# Tuning an antibody against a glutaredoxin-related protein

The starting design is an antibody Fv whose heavy and light chains both rest against a glutaredoxin-related protein from Bacillaceae.

Target sequence: MKIVLYSKENCCLCDEAKDILRELQVEWEEVDIYKDERLLERYHLMIPVIEMNGDIVAYGRIHKDVIRKRLQQIRSS

Starting design: VH: EVTLKESGPALVKPTQTLTLTCTFSGFSLSTSGPYVGWIRQPPGKALEWLANIVVDDIKDYNPSLKNRLTISKDTSKNQVVLTMTNMDPVDTATYYCARYRPKGLTVWGQGTMVTVSS VL: DIQMTQSPSSLSASVGDRVTITCLASEDIDDNLAWYQQKPGKAPKLLIYAASNLQSGVPSRFSGSGSGTDYTLTISSLQPEDFATYYCQQLDIPLTTFGGGTKVEIK

Predicted structure:
């Protein structure tokens, strides 16, 4: 399972998203959208964005329950 | 130059459904950024956000109006469409579409006035 | 959703005055704030994006400042063409809310 967090520097919501991922004890790749013009165009009004296996599972104000349920679904298949 | 133009009826009767289109020129909706929103302004009043359509057809609506609004893209016509049900005289406003871009590249249409009356 | 409280709702000032308009967000919006100028019968015109960045073609007498929940638009020396209504907008997807506006009248 591949988890990616799209973020930027100095981002309170991004810090909250990372705290959630740490609490759920999952590993993730963090990607700064300001370092890639294509990512900036795609995600500039959505960050933070969590993708799992290439699918957007949560964005903006991220809730732990949403992530936990998605993890359970993937682990069950 | 990138431009947006709103179109739809100037007059709508109470209870009818309003359909507005935002037509884009100077870029293709299928190959360009995905962020388009609708905003309205009643005469003499403040701007009010209605809806956005963003990446992967993710849609966001003003919570006070979400039961009445539908936003969609028609990439074949290079259009974004807003539908608003059960129109009332209080919905009389100028309706704008806007395309949000990073780094100050946001573009607004010139607006279309919609009057709701018998 | 995020409430934007804009003040004052209106003001009158003389040419050359320093004008300050404030927007308060109900939550931290991480500088995701735009300022617009709107003249009667026209669509809003972007002045400032990301709280403090001046849009191309906007006079340098306009500036934006602030962080967190408190944001300010300043006109350092008011000109006759600055008669307009000014709006802030927070751009935190999914909800992009506007302040109530500030009408600036020239004495």
């Amino acid at each position: 399972m591949k988890i990616v967090l799209y973020s930027k520097e100095n981002c309170c919501l991004c810090d909250e998203a990372k705290d959630i991922l740490r609490e759920l004890q999952v590993e993730w790749e963090e990607v700064d959208i300001y370092k890639d013009e294509r990512l900036l165009e795609r995600y500039h009004l959505m960050i933070p964005v969590i993708e799992m296996n290439g699918d957007i599972v949560a964005y903006g104000r991220i809730h732990k329950d949403v992530i936990r349920k998605r993890l359970q679904q993937i682990r069950s298949s | 130059e990138v431009t947006l133009k709103e179109s739809g009826p100037a007059l709508v009767k109470p209870t009818q459904t309003l359909t507005l289109t935002c037509t884009f020129s100077g870029f293709s909706l299928s190959t360009s950024g995905p962020y388009v929103g609708w905003i309205r302004q009643p005469p003499g009043k403040a701007l009010e956000w209605l809806a956005n359509i963003v990446v992967d057809d993710i849609k966001d609506y003003n919570p006070s109006l979400k039961n009445r609004l539908t936003i969609s893209k028609d990439t074949s016509k290079n259009q974004v469409v807003l539908t608003m049900t059960n129109m009332d005289p209080v919905d009389t406003a100028t309706y704008y579409c806007a395309r949000y871009r990073p780094k100050g590249l946001t573009v607004w249409g010139q607006g279309t006035m919609v009057t709701v009356s018998s | 959703d995020i409430q934007m409280t804009q003040s004052p709702s209106s003001l009158s000032a003389s040419v050359g005055d320093r004008v300050t308009i404030t927007c308060l967000a109900s939550e931290d919006i991480d500088d995701n704030l735009a300022w617009y100028q709107q003249k009667p019968g026209k669509a809003p015109k972007l002045l400032i994006y990301a709280a403090s960045n001046l849009q191309s073609g906007v006079p340098s007498r306009f500036s934006g400042s602030g962080s967190g929940t408190d944001y300010t638009l300043t006109i350092s020396s008011l000109q006759p063409e600055d008669f307009a209504t000014y709006y802030c907008q927070q751009l935190d997807i999914p909800l992009t809310t506007f302040g109530g506006g500030t009408k600036v009248e020239i004495k």

Every structure and binding outcome here is a computational prediction, not a measurement. Numbering is sequential along each chain.

The heavy chain covers the target from L40 to M46, with salt bridges from heavy D56 to target R42 and from heavy R99 and R101 to target E41. It also reaches the target's strand residues I56 and Y59. Light D30 hydrogen-bonds to the backbone of target C12, while light E27 and D92 pair with target R61. This design is the first baseline.

## Mutant 1

Problem: What does heavy R101Y + P102Y with light D28L + N32Q do?

Solution: It ranks about the same, so the baseline stays. Both CDR-H3 salt bridges to target E41 disappear, though heavy Y102 still rests against target L40 and H44. A new salt bridge from light D30 to target K8 may offset the loss.

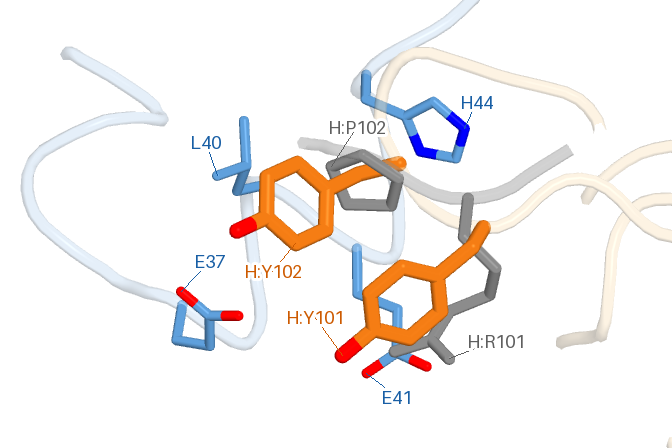
Heavy R101Y + P102Y near target L40, E41 and H44, with old side chains gray, new ones orange and target residues blue. Only one of the repeated predictions is pictured each time, with dashes for its possible hydrogen bonds; the description keeps to bonds found in a majority of the models.

## Mutant 2

Problem: Does light D28N, in CDR-L1, make a difference?

Solution: The prediction hardly moves, and the substitution is dropped. Asparagine lies against target C12, which aspartate only grazed, but the closer fit brings no clear benefit.

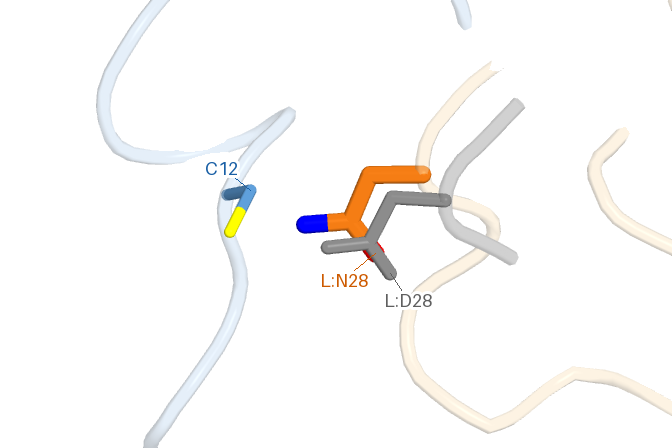
Light D28N beside target C12.

## Mutant 3

Problem: How does heavy Y35T + V55L fare?

Solution: It ranks worse and is discarded. In the baseline, heavy Y35 hydrogen-bonds to the backbone of target R42, and both original residues touch target R42 and M46. The mutant cannot be placed reliably on the target, so contacts cannot say which substitution is responsible.

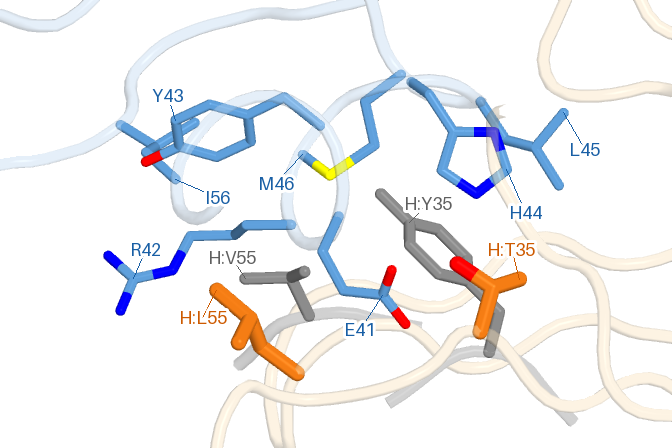
Heavy Y35T + V55L with target R42, H44, L45 and M46.

## Mutant 4

Problem: What happens with light E27Y?

Solution: It comes out level with the baseline, which stands. The salt bridge to target R61 gives way to tyrosine packing against the same residue. Aromatic rings often sit well against arginine, which may make this an even trade.

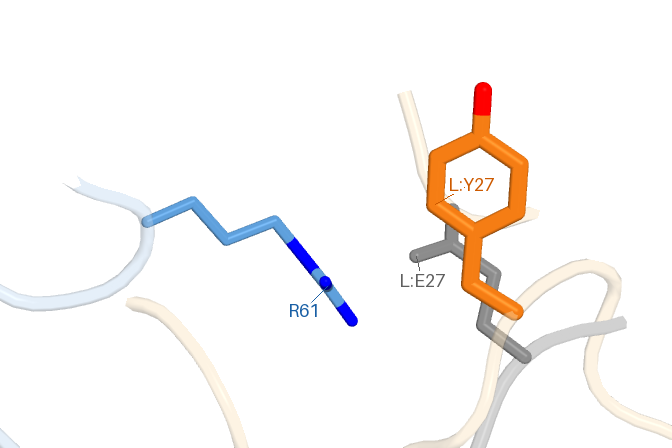
Light E27Y beside target R61.

## Mutant 5

Problem: Where does heavy D60E + light N32E land?

Solution: It comes out ahead in the prediction and becomes the baseline. Light N32 only brushed target K8, whereas glutamate forms a salt bridge with it and a hydrogen bond to target Y34. The longer heavy E60 keeps its hydrogen bond to target Y59 and adds packing there. The new charge pair is a plausible cause, though neither substitution is tested alone.

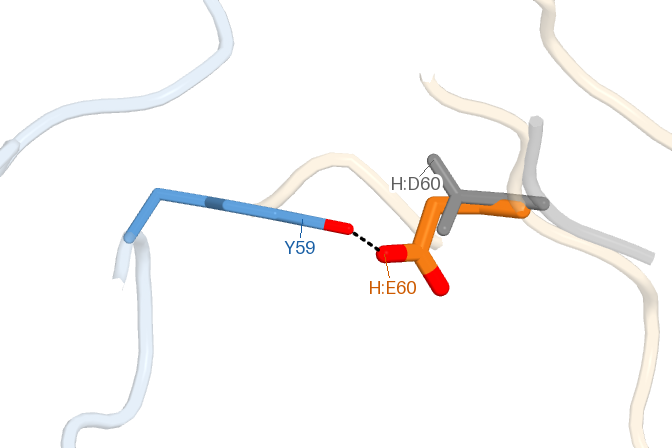
Heavy D60E beside target Y59.

## Mutant 6

Problem: What comes of heavy Y35W + P102M with light L91D + T96I?

Solution: By the model it is far less likely to bind, and the baseline holds. No dependable bound structure emerges. Light L91 and T96 had both touched target L45, so aspartate may put a charge against a hydrophobic surface. The bulkier heavy residues could also crowd the area around target H44.

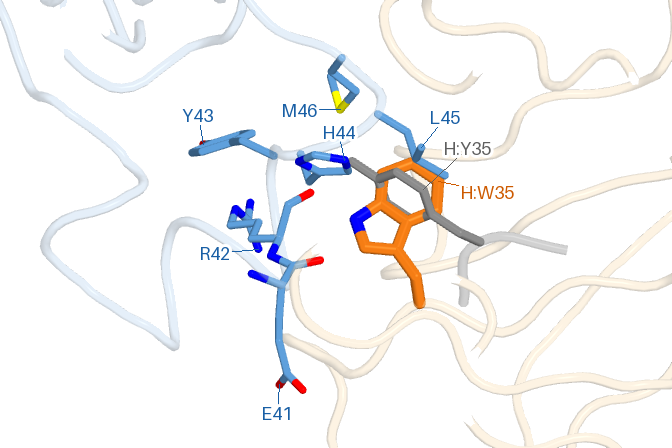
Heavy Y35W with target residues E41 through M46.

## Mutant 7

Problem: How does heavy V55P with light D30E + Q55L + D92Y compare?

Solution: The modelled interaction gets stronger, and all four substitutions carry forward. In CDR-L3, light Y92 settles against target L13, a hydrophobic residue that aspartate hardly reached. Light E30 keeps the backbone hydrogen bond to target C12, while its packing shifts from target C11 to C12. Heavy P55 retains contact with target R42, and light L55 has no lasting contact. The fit around target C12 and L13 may explain the gain, but no substitution is isolated.

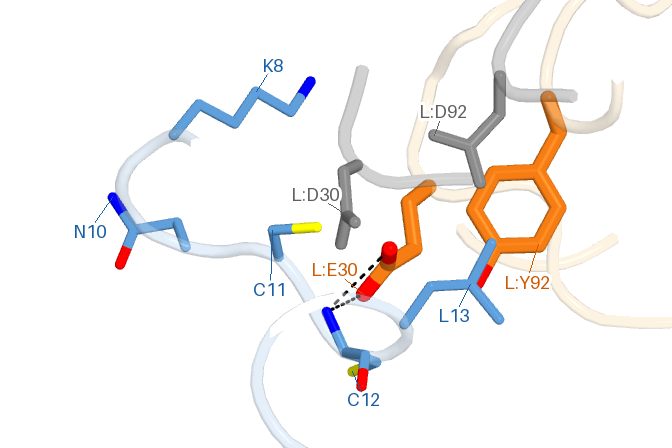
Light D30E + D92Y near target C11, C12 and L13.

## Mutant 8

Problem: What is the effect of heavy Y35A, in CDR-H1?

Solution: It is computed to be favorable and joins the baseline. The contacts do not explain this: tyrosine hydrogen-bonded to the backbone of target R42, L45 and M46 and lay along that whole stretch, while alanine just grazes L45. Perhaps the ring carried a crowding or desolvation cost. Losing tyrosine is therefore unlikely, by itself, to explain mutant 3.

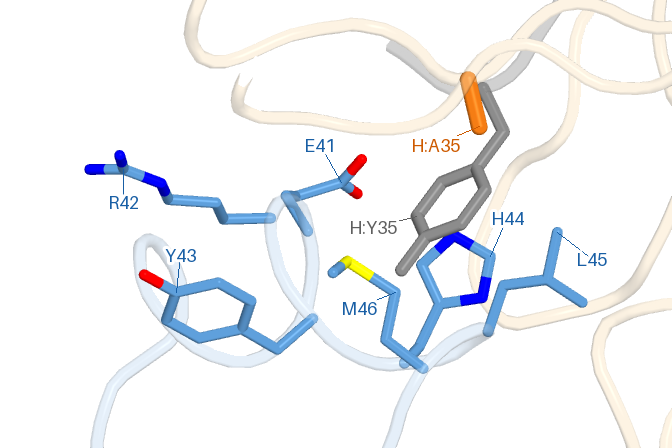
Heavy Y35A with target residues E41 through M46.

## Mutant 9

Problem: What does heavy P102R + light E27F change?

Solution: The pair comes out behind and is not kept. Heavy R102 gains a salt bridge to target E37 but gives up proline's packing against target E41 and H44, and neighboring heavy R101 loses its salt bridge. Light F27 scarcely reaches target R61, the partner of the old glutamate. Either site could account for the decline.

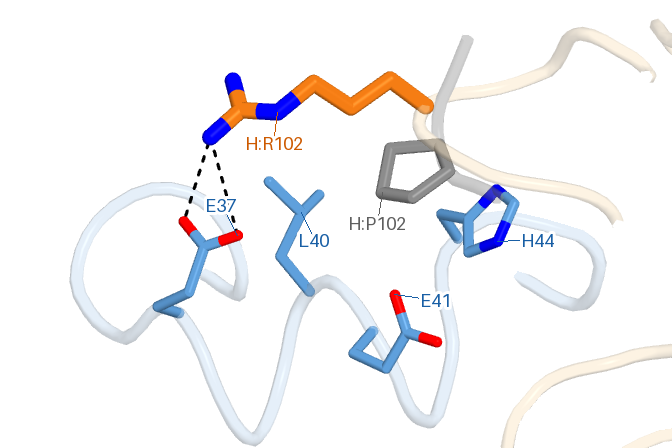
Heavy P102R near target E37, L40, E41 and H44.

## Mutant 10

Problem: How does heavy V54L + light P94A turn out?

Solution: It ranks better, giving a new baseline. In CDR-H2, valine touched only target M46, while the longer leucine spans both L45 and M46. Light A94 gives up proline's contact with target Y59, and adjacent light I93 now leans on target R61. Fuller coverage of the hydrophobic pair may help, though the two effects cannot be separated.

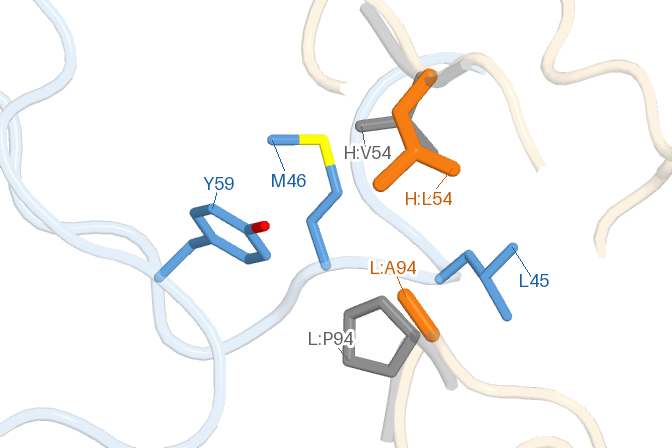
Heavy V54L + light P94A with target L45, M46 and Y59.

## Mutant 11

Problem: What follows from light E27D + E30V?

Solution: The modelled interaction gets weaker, so both glutamates stay. Light D27 preserves the salt bridge to target R61, but the valine side chain cannot hydrogen-bond to the backbone of target C12. That makes light position 30 the likelier cause, even though light Y92 picks up backbone hydrogen bonds nearby.

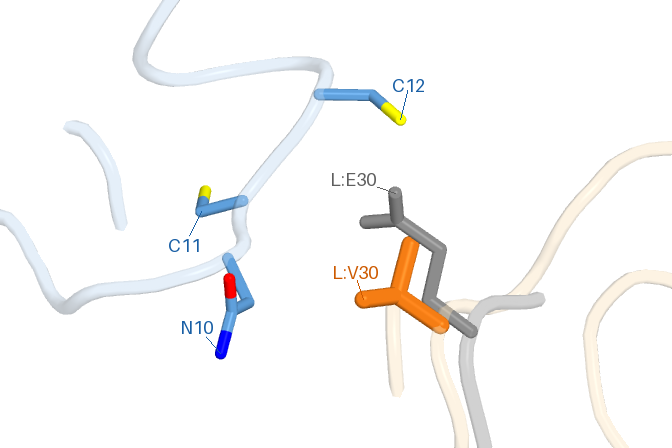
Light E30V near target N10, C11 and C12.

## Mutant 12

Problem: Where does heavy P102K + light E30D rank?

Solution: It ranks worse, leaving the baseline unchanged. Lysine keeps only target L40 among proline's packing partners. Aspartate retains the charge of light E30 but loses the hydrogen bond to target C12. It made that bond in the starting design, so its reach seems to depend on the surrounding residues.

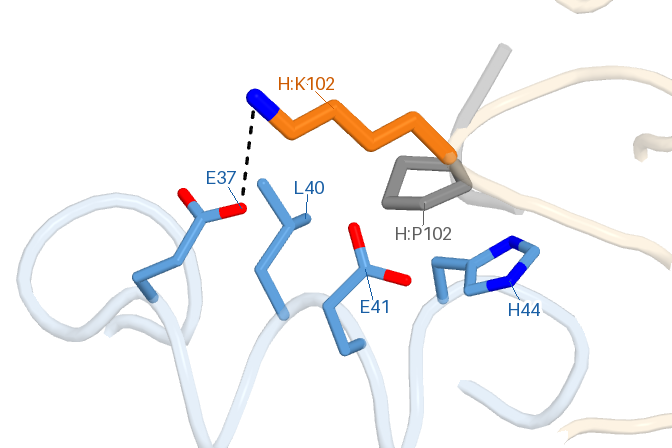
Heavy P102K near target L40, E41 and H44.

## Mutant 13

Problem: What does light E30S do on its own?

Solution: It is computed to be unfavorable and is left out. Serine only skims the loop leading into target C12, losing both the hydrogen bond and the packing. Heavy D56 and I58 also lose touch with target I56. This isolates a contribution from light E30, probably because glutamate can reach the target backbone.

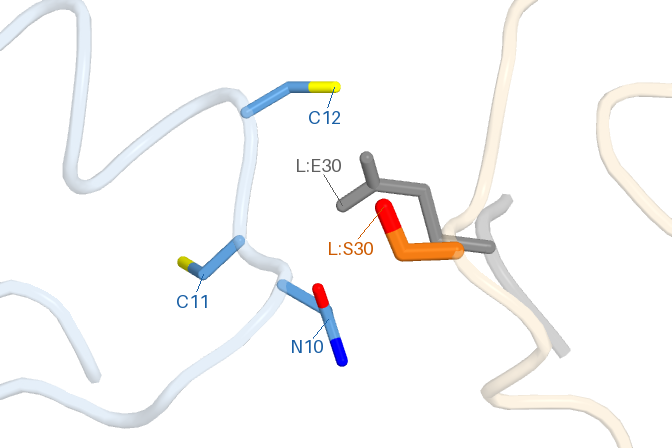
Light E30S near target N10, C11 and C12.

## Mutant 14

Problem: What about heavy S32K + N52L + Y100I with light Y92F?

Solution: The mutant falls far behind in the prediction and is set aside. Replacing serine with lysine puts a positive charge close to target R42, which suggests repulsion. Heavy I100 and light F92 still contact target L45 and L13 respectively, while heavy position 52 loses a faint contact with L45. The like charges are the clearest suspect, but any of the four could contribute.

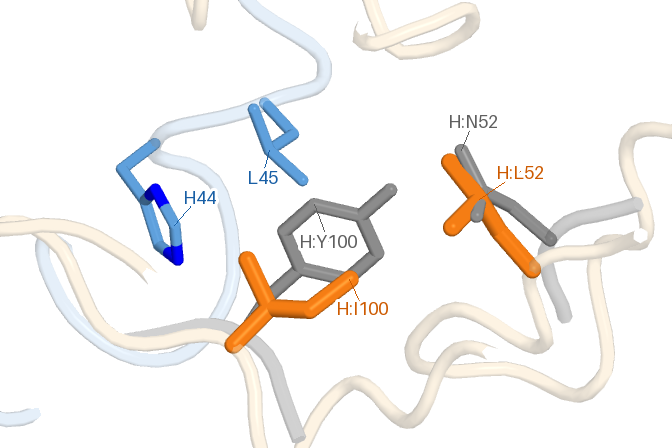
Heavy Y100I + N52L near target H44 and L45.

## Mutant 15

Problem: How does the design respond to heavy L54P + P102Q?

Solution: It ranks far worse, and the baseline remains. Heavy P54 holds target M46 but no longer covers L45. Heavy Q102 only brushes target H44, where proline also rested on L40 and E41. The salt bridge to target E41 passes from heavy R101 to R99. Thinner packing at two sites may explain the size of the drop.

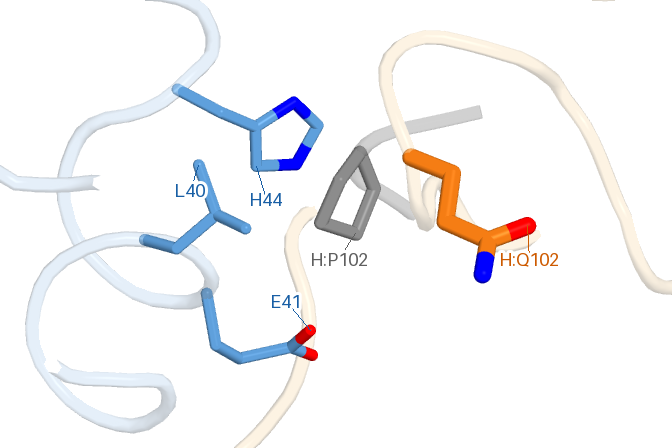
Heavy P102Q near target L40, E41 and H44.

## Mutant 16

Problem: What does heavy D56E do?

Solution: Predicted binding is essentially unchanged, so aspartate stays. Both acids form a salt bridge with target R42 and lie against target I56, suggesting that either length fits.

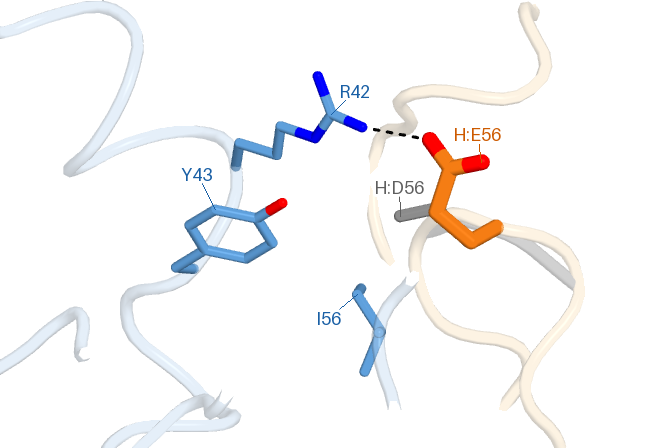
Heavy D56E near target R42, Y43 and I56.

## The final design

The best design is mutant 10, which ranks far better than the start and has a confidently predicted interface. It carries heavy Y35A + V54L + V55P + D60E and light D30E + N32E + Q55L + D92Y + P94A.

Final sequence: VH: EVTLKESGPALVKPTQTLTLTCTFSGFSLSTSGPAVGWIRQPPGKALEWLANILPDDIKEYNPSLKNRLTISKDTSKNQVVLTMTNMDPVDTATYYCARYRPKGLTVWGQGTMVTVSS VL: DIQMTQSPSSLSASVGDRVTITCLASEDIEDELAWYQQKPGKAPKLLIYAASNLLSGVPSRFSGSGSGTDYTLTISSLQPEDFATYYCQQLYIALTTFGGGTKVEIK

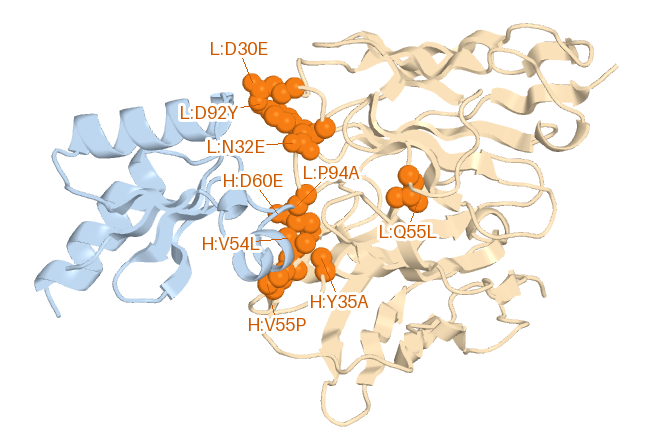
The final complex, with the target pale blue, the binder pale orange and side chains that differ from the start as orange spheres.

## What this target wants

The predictions favor hydrophobic coverage of target L45 and M46, supplied by heavy L54, P55 and Y100 and light L91 and T96. Nearby, alanine is preferred to tyrosine at heavy position 35, despite making less contact. Compact heavy P102 fits against target L40, E41 and H44, while light Y92 covers target L13.

Around this patch, the favored designs match the target's charges: heavy D56 with target R42, heavy R101 with target E41, light E32 with target K8, and light E27 with target R61, where tyrosine also appears tolerated. Glutamates at light 30 and heavy 60 supply hydrogen bonds to the target's C12 backbone and Y59.

The most direct warning is against shortening light E30. With less certainty, since these substitutions come in combinations, the predictions also discourage replacing heavy P102, putting proline at heavy 54, placing a positive charge beside target R42, or setting an acid against target L45.